A binder for this IS110 family transposase from Bacillota has to cover a largely helical surface of mixed chemistry. Leucines, isoleucines and aromatic rings offer nonpolar area to bury, but they lie among polar and charged groups that are costly to take out of water without a partner. All conclusions about binding here come from computed structures and computed outcomes, and none from measurement.

Target sequence: MVKRGSSQLRYTLINCCLPLIRFDMTFAAYYAKKRGEGKPHRVAITHVAKKLIRVIYALEKQDIDFNAQKFR

Starting design, a minibinder of 89 residues: EPSLREGLEALHDVVVFILARSGVKIDPEVVEEIYAGDGNAEAFDRLSPAEKRAYVEYRRERAESGSPEAFRERLRKAAAVLASVEKSL

Structure prediction before any mutation:
């Protein structure tokens, strides 16, 4: 059984992944890769969630200039 | 340290930024789905369709228009609350 605070975080994270796999090419491709490996939807979406977390960590470390043209 | 609520709000803003950065035109209903998971879900559900669209558009504009410093702070807040979730995944 998932703890109440941890459940809210997991639920929110999964909800964030749904639009990402529909509309962002990078996350959609990652989801499709996991499904092609034979993973069921729930497992594939968990992998997308882990990728999102890693992307957030990477962005946090890179000191990315928000005004850079490639992020407009 | 950020509260759980602050971290979840920051996470939603970062996700909207990622979607906007991808260049994909985002349907307002999709943005509504993202923000329905906010800690204010009950209050959000009580809004009329027009009010939901206005709230979602406000949140999207906030996420996209912030300074580099504001965006880095959102990333830090999101990262802080996500550490425990990653271990449990």
């Amino acid at each position: 059984m998932v703890k109440r605070g941890s459940s809210q975080l997991r639920y929110t994270l999964i909800n964030c992944c749904l639009p990402l796999i529909r509309f962002d090419m990078t996350f959609a491709a990652y989801y499709a890769k996991k499904r092609g490996e034979g993973k069921p939807h729930r497992v594939a979406i968990t992998h997308v969630a882990k990728k999102l977390i890693r992307v957030i960590y990477a962005l946090e470390k890179q000191d990315i200039d928000f005004n850079a043209q490639k992020f407009r | 340290e950020p509260s759980l609520r602050e971290g979840l709000e920051a996470l939603h803003d970062v996700v909207v930024f990622i979607l906007a950065r991808s260049g994909v035109k985002i349907d307002p209903e999709v943005v509504e789905e993202i923000y329905a998971g906010d800690g204010n879900a009950e209050a959000f559900d009580r809004l009329s369709p027009a009010e939901k669209r206005a709230y979602v558009e406000y949140r999207r504009e906030r996420a996209e228009s912030g300074s580099p410093e504001a965006f880095r702070e959102r990333l830090r807040k999101a990262a802080a609350v996500l550490a425990s979730v990653e271990k449990s995944l």

At the start, binder helix 1 runs along target L9, T12, L13, C16, P19 and L20. Helix 2 and the loop before it reach target P19 and F23, while helix 5 extends across the target from D63 past Y57 and I53 to L9 and R10. Each design is made from the running best and compared with it.

## Design 1: L19A

Binder L19, in helix 1, rests against target P19 and L20. Shortening it to alanine is predicted to diminish binding, and the edit is dropped. No reliable pose emerges, so the new contacts are unknown. A methyl group probably cannot cover the nonpolar patch that leucine reaches.

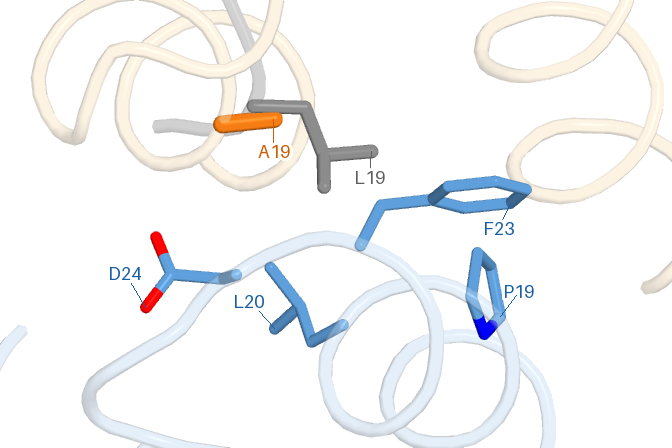
L19A beside target P19, L20, F23 and D24, with the old side chain in gray, the new one in orange and target residues in blue. These views use one predicted model apiece and draw its polar contacts as dashes; the text counts only contacts that most of the models share.

## Design 2: R76H

Binder R76, in helix 5, only grazes target E60. With histidine there, predicted binding is essentially unchanged, and the running best stands. H76 hydrogen-bonds to E60, and binder V14 and E33 pick up target I56 and P19. The new hydrogen bond may do little more than replace one to water.

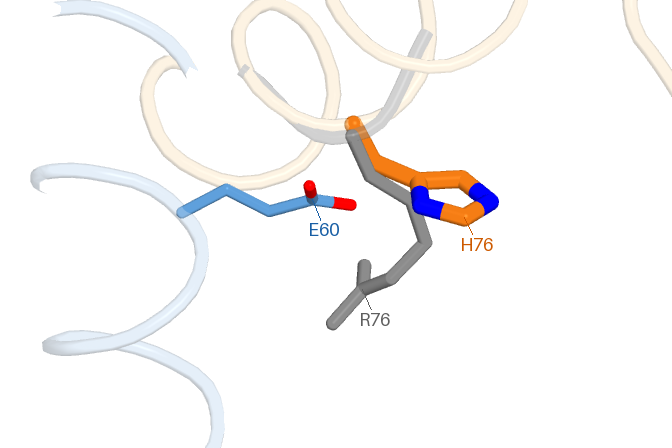
R76H with target E60.

## Design 3: L4G + V30I

Binder L4, in helix 1, touches target L9, and V30, in helix 2, lies against target P19 and F23. The pair comes out level in the prediction and is not kept. G4 has no lasting target contact, while I30 retains both partners. Binder V14 reaches target I56, and the backbone of binder A36 hydrogen-bonds to target N15. Either both edits matter little or their effects cancel.

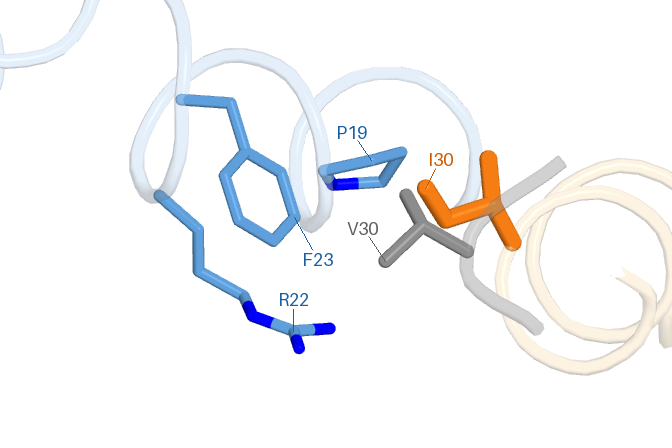
V30I near target P19, R22 and F23.

## Design 4: L89F

Binder L89, the last residue of the chain, sits against target R10, T46 and K50. Phenylalanine makes no appreciable difference to predicted binding, so leucine stays. The ring keeps R10 and K50 and trades T46 for I53, while binder L82 adds target L9. This looks like an even exchange of nonpolar contact.

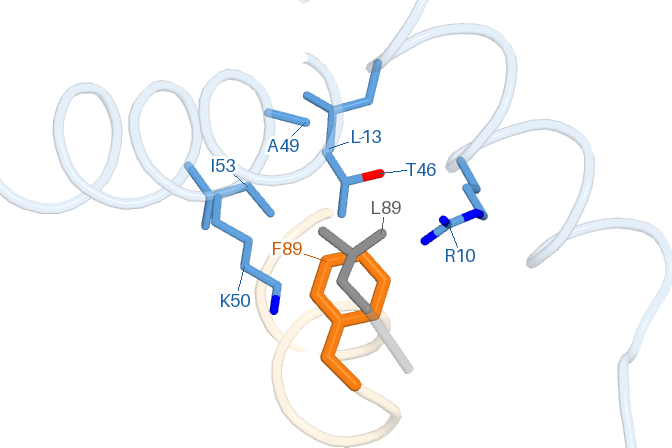
L89F among target R10, L13, T46, A49, K50 and I53.

## Design 5: E86D

Binder E86, in helix 5, leans on target I53 and hydrogen-bonds to target Y57. The prediction for aspartate is about the same, and the edit is set aside. The shorter side chain keeps I53 but loses the bond to Y57. Binder V14 meets target I56, and the backbone of binder L89 hydrogen-bonds to target K50. The bond to Y57 seems dispensable, though these gains could mask its loss.

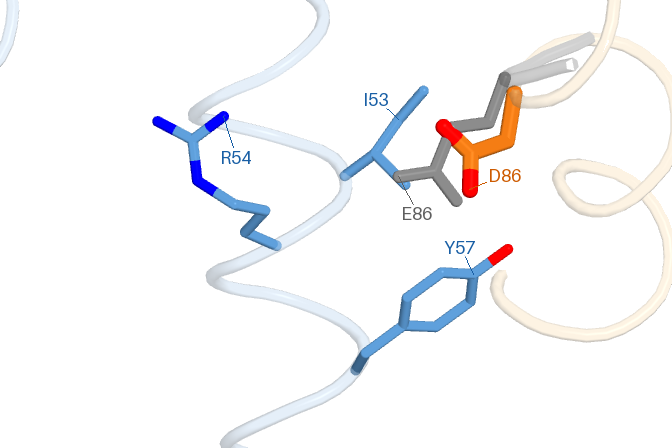
E86D with target I53, R54 and Y57.

## Design 6: L89E

This edit puts an acid in place of the terminal binder leucine that contacts target R10, T46 and K50. Predicted binding holds steady, and the running best is unchanged. E89 leaves those partners and just brushes target K3. Binder E29 forms a salt bridge with target R22, binder E33 and L82 gain target P19 and L9, and binder L11 loses target C16. Since leucine, phenylalanine and glutamate fare alike, the chain end probably contributes little.

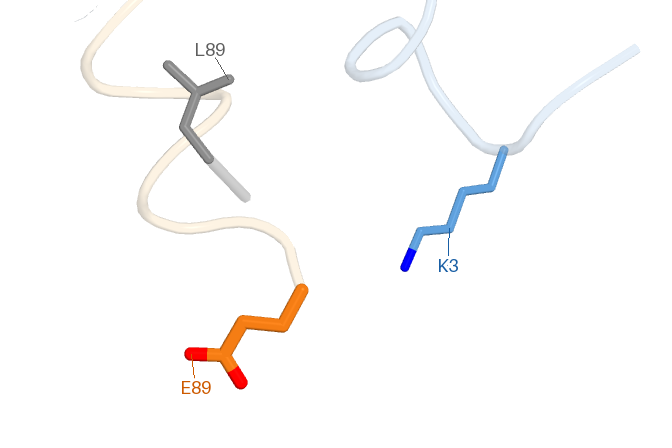
L89E and target K3, with the old binder superimposed on the new pose.

## Design 7: V30I + E32R

Both edits are in binder helix 2, where V30 contacts target P19 and F23 and E32 has no consistent target partner. Together they are predicted to boost binding, and this design becomes the running best. I30 keeps the same partners, and R32 also stays clear of the target. Binder E33 now lies against target L18 and P19, and binder V14 against target I56.

A larger side chain at 30 might fill the space better, and the charge reversal at 32 might alter how the helix sits. Neither can take the credit, since V30I brought no gain alongside L4G and E32R is not tested alone.

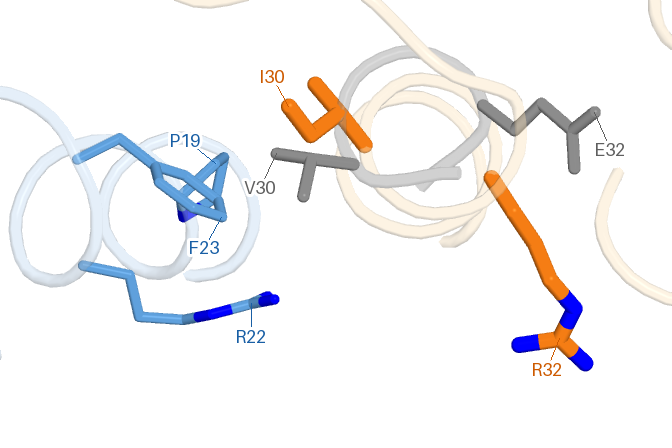
V30I + E32R, shown with target P19, R22 and F23.

## Design 8: L19G + R72T

Binder L19 covers target P19 and L20, and in the running best R72 of helix 5 rests on target I64. This design comes out far behind in the prediction and is discarded. Its pose is too uncertain to assign contacts. Glycine removes the side chain and tends to loosen a helix, which fits the setback with L19A, but R72T may share the blame.

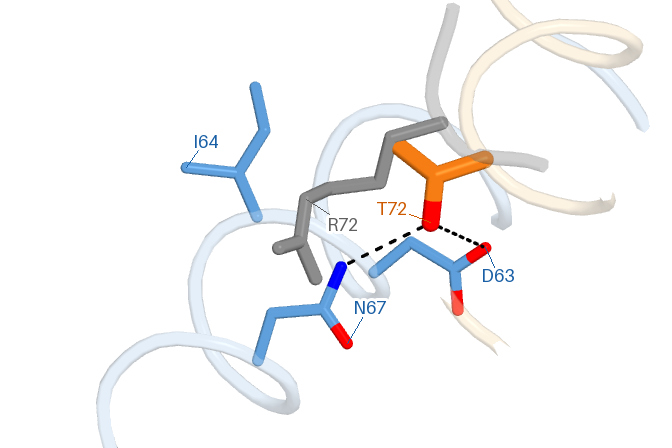
R72T near target D63, I64 and N67.

## Design 9: R76Q

Glutamine replaces binder R76, which makes only glancing contact with target E60. The prediction hardly moves, and arginine remains. Q76 settles against E60, and binder L4 gains target G5. Neither glutamine nor histidine has improved on arginine, suggesting that closer contact with this acid is worth little.

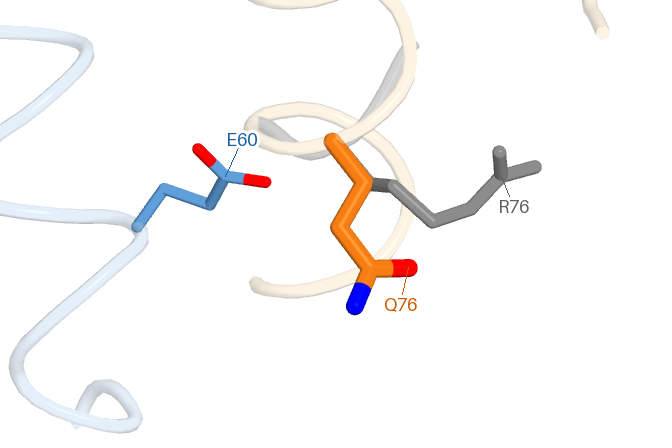
R76Q with target E60.

## Design 10: L19P + A20V

In binder helix 1, L19 meets target P19 and L20, while neighbouring A20 makes no regular target contact. The edits are predicted to diminish binding sharply and are not carried forward. The complex has no dependable pose. Proline lacks the backbone NH needed for helical hydrogen bonding and also gives up leucine's reach. That is a plausible cause, although the effect of A20V cannot be separated.

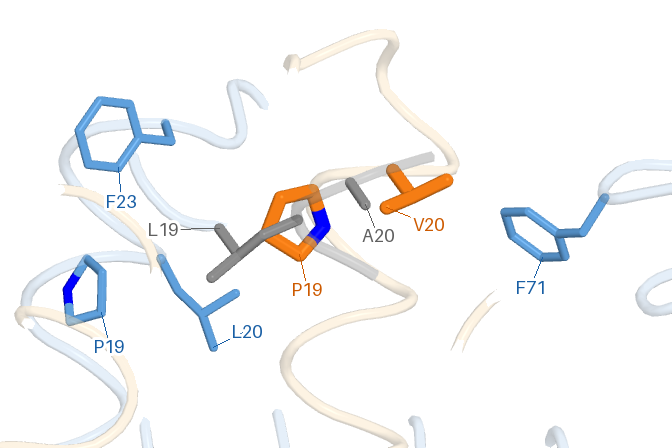
L19P + A20V near target P19, L20, F23 and F71.

## Design 11: I34L

Binder I34, in helix 2, touches target C16 and P19. Its isomer leucine comes out even in the prediction, so isoleucine is retained. L34 holds C16 but lets go of P19. Binder L19, I30 and E33 also contact that proline, which may be why the loss is tolerated.

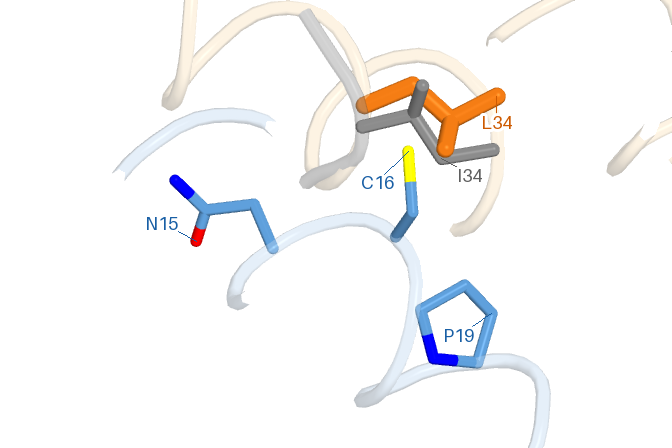
I34L with target N15, C16 and P19.

## Design 12: P2L + L8I

Binder P2, in the opening loop, has no stable target contact, and L8, in helix 1, lies across target Q8, L9 and T12. Predicted binding stays much as it was, and neither edit is adopted. L2 finds no partner, and I8 keeps Q8 and L9 but loses T12. Binder E29 forms a salt bridge with target R22, the backbone of binder S88 hydrogen-bonds to target R10, and binder E33 leaves target L18. These small gains and losses may offset one another.

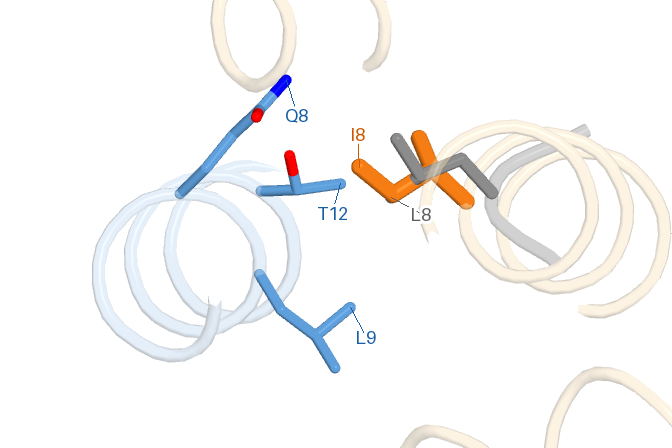
L8I beside target Q8, L9 and T12.

## Design 13: V24T

Binder V24, in the loop between helices 1 and 2, sits against target F23. Threonine comes out ahead in the prediction and joins the running best. T24 still contacts F23. Binder L4 and L82 gain target G5 and L9, while binder S22 loses a hydrogen bond to target D24.

Threonine keeps valine's branched shape but swaps a methyl for a hydroxyl, which could suit a partly exposed loop. The contacts themselves do not clearly explain the gain.

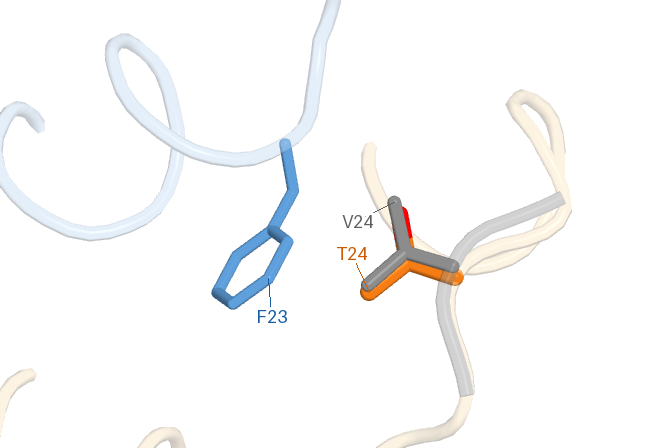
V24T against target F23.

## Design 14: H12I

Binder H12, in helix 1, contacts target T12. Isoleucine is predicted to boost binding, giving a new running best. I12 has the same partner, so any advantage presumably lies in the quality of the fit. Its compact, branched side chain may nest against the threonine better than a flat, polar ring does.

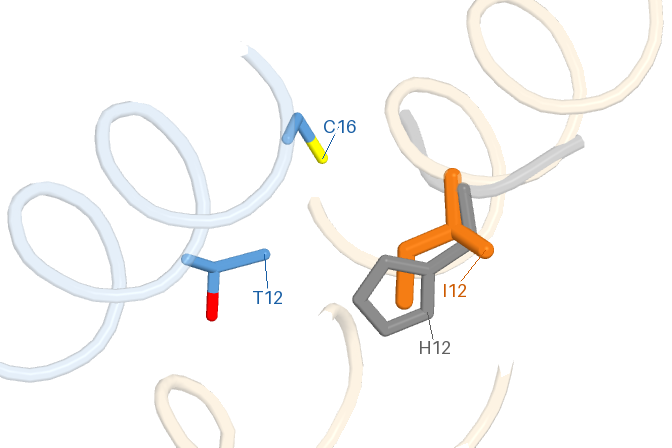
H12I with target T12 and C16.

## Design 15: G37A

Binder G37, in helix 2, lightly touches target Y11 and N15. Adding a methyl group puts the design far behind in the prediction, and glycine stays. A37 presses against Y11, T12 and N15 of the target, and its backbone hydrogen-bonds to T12. More contact need not mean a better fit: the methyl may crowd a close approach between helices, or the binder may need a backbone shape that glycine adopts more easily.

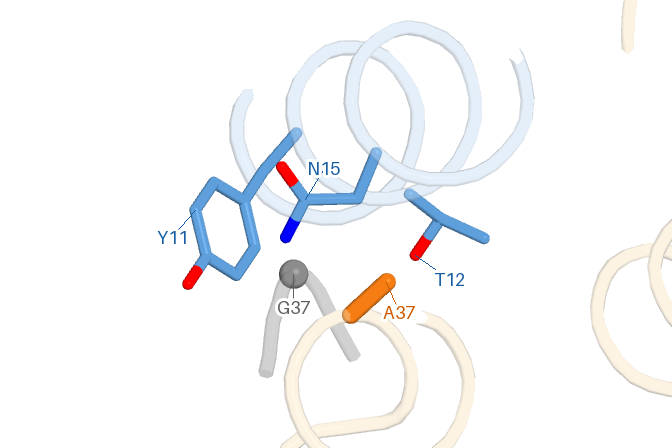
G37A beside target Y11, T12 and N15.

## Design 16: V14A

Binder V14, in helix 1, rests on target I56. Alanine is predicted to diminish binding greatly, and the edit is dropped. A14 still reaches I56, and binder S88 gains a hydrogen bond to target R10, so the list of partners gives no warning. Removing valine's methyl groups probably leaves a gap, at the interface or within the binder's own core.

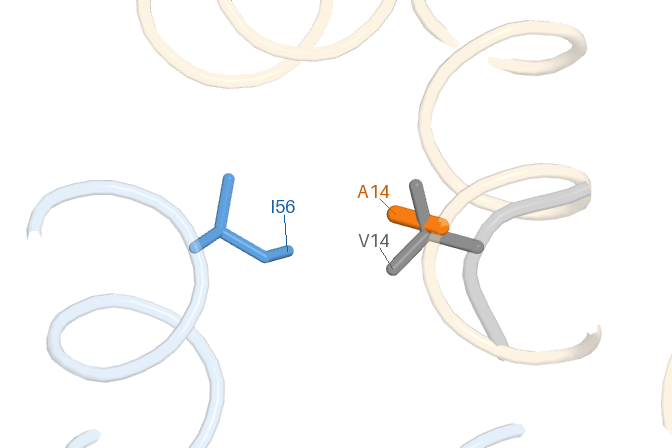
V14A with target I56.

## Design 17: G37A + D38G

Binder G37 skims target Y11 and N15, and its helix 2 neighbour D38 skims target Q8 and T12. The pair falls far behind in the prediction and is not kept. A37 again lies against target Y11, T12 and N15, while G38 has only faint contact with T12. G37A alone produces a large predicted loss, and a glycine one position along evidently does not rescue it.

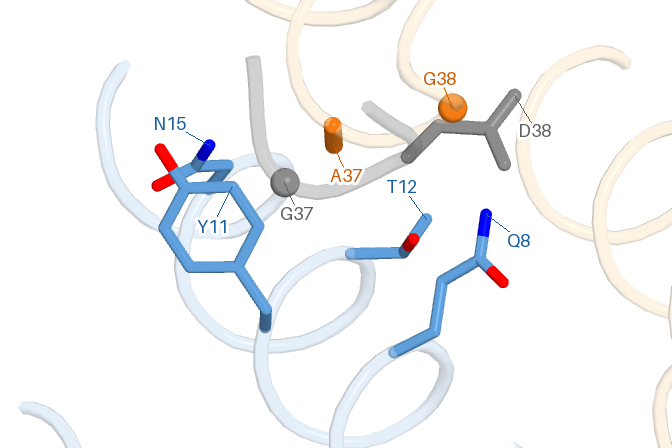
G37A + D38G near target Q8, Y11, T12 and N15.

## Design 18: I12L

Binder I12, in helix 1, lies against target T12. With leucine, the design comes out far behind in the prediction, so isoleucine remains. L12 still touches T12, but binder I34 loses target C16. Leucine is similarly nonpolar, so hydrophobicity alone cannot explain isoleucine's advantage over histidine. Branching next to the backbone, which both histidine and leucine lack, may fit this space while leaving helix 2 well placed.

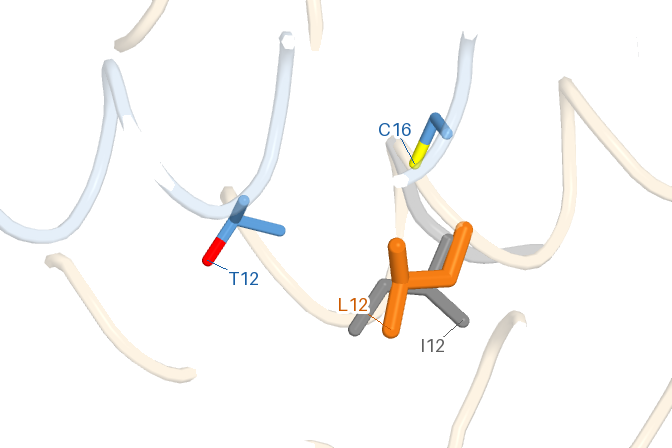
I12L with target T12 and C16.

## The final design

The best design overall carries H12I + V24T + V30I + E32R. It comes out far ahead of the start in the prediction, and its interface is modelled with confidence.

Final sequence: EPSLREGLEALIDVVVFILARSGTKIDPEIVREIYAGDGNAEAFDRLSPAEKRAYVEYRRERAESGSPEAFRERLRKAAAVLASVEKSL

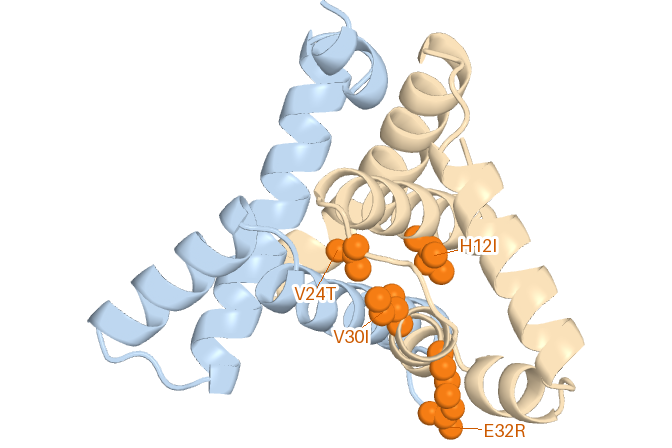
The whole final complex, with the target in pale blue, the binder in pale orange and side chains that differ from the start as orange spheres.

## What this target wants

The predictions favor closely fitted nonpolar side chains along binder helix 1: isoleucine at 12 against target T12, valine at 14 against target I56, and leucine at 19 over target P19 and L20. They also favor glycine at binder 37, facing target Y11 and N15, and threonine over valine at 24, beside target F23. Binder I30 and R32 are supported only as a pair.

Binder L75, A79, V81, L82 and V85 form a further nonpolar strip along helix 5, covering target L9, I53, I56, Y57 and L59, though no edit tests them. Binder positions 76, 86 and 89 tolerate the replacements tried, and 34 accepts either isoleucine or leucine.

The predictions argue against shrinking binder 14 or 19, adding a side chain at 37, or treating leucine and isoleucine as interchangeable at 12. Glycine and proline at 19 also look unwise, though each is tested only with a second edit. Throughout, side-chain shape appears a better guide to predicted binding than an added hydrogen bond or a longer list of contacts.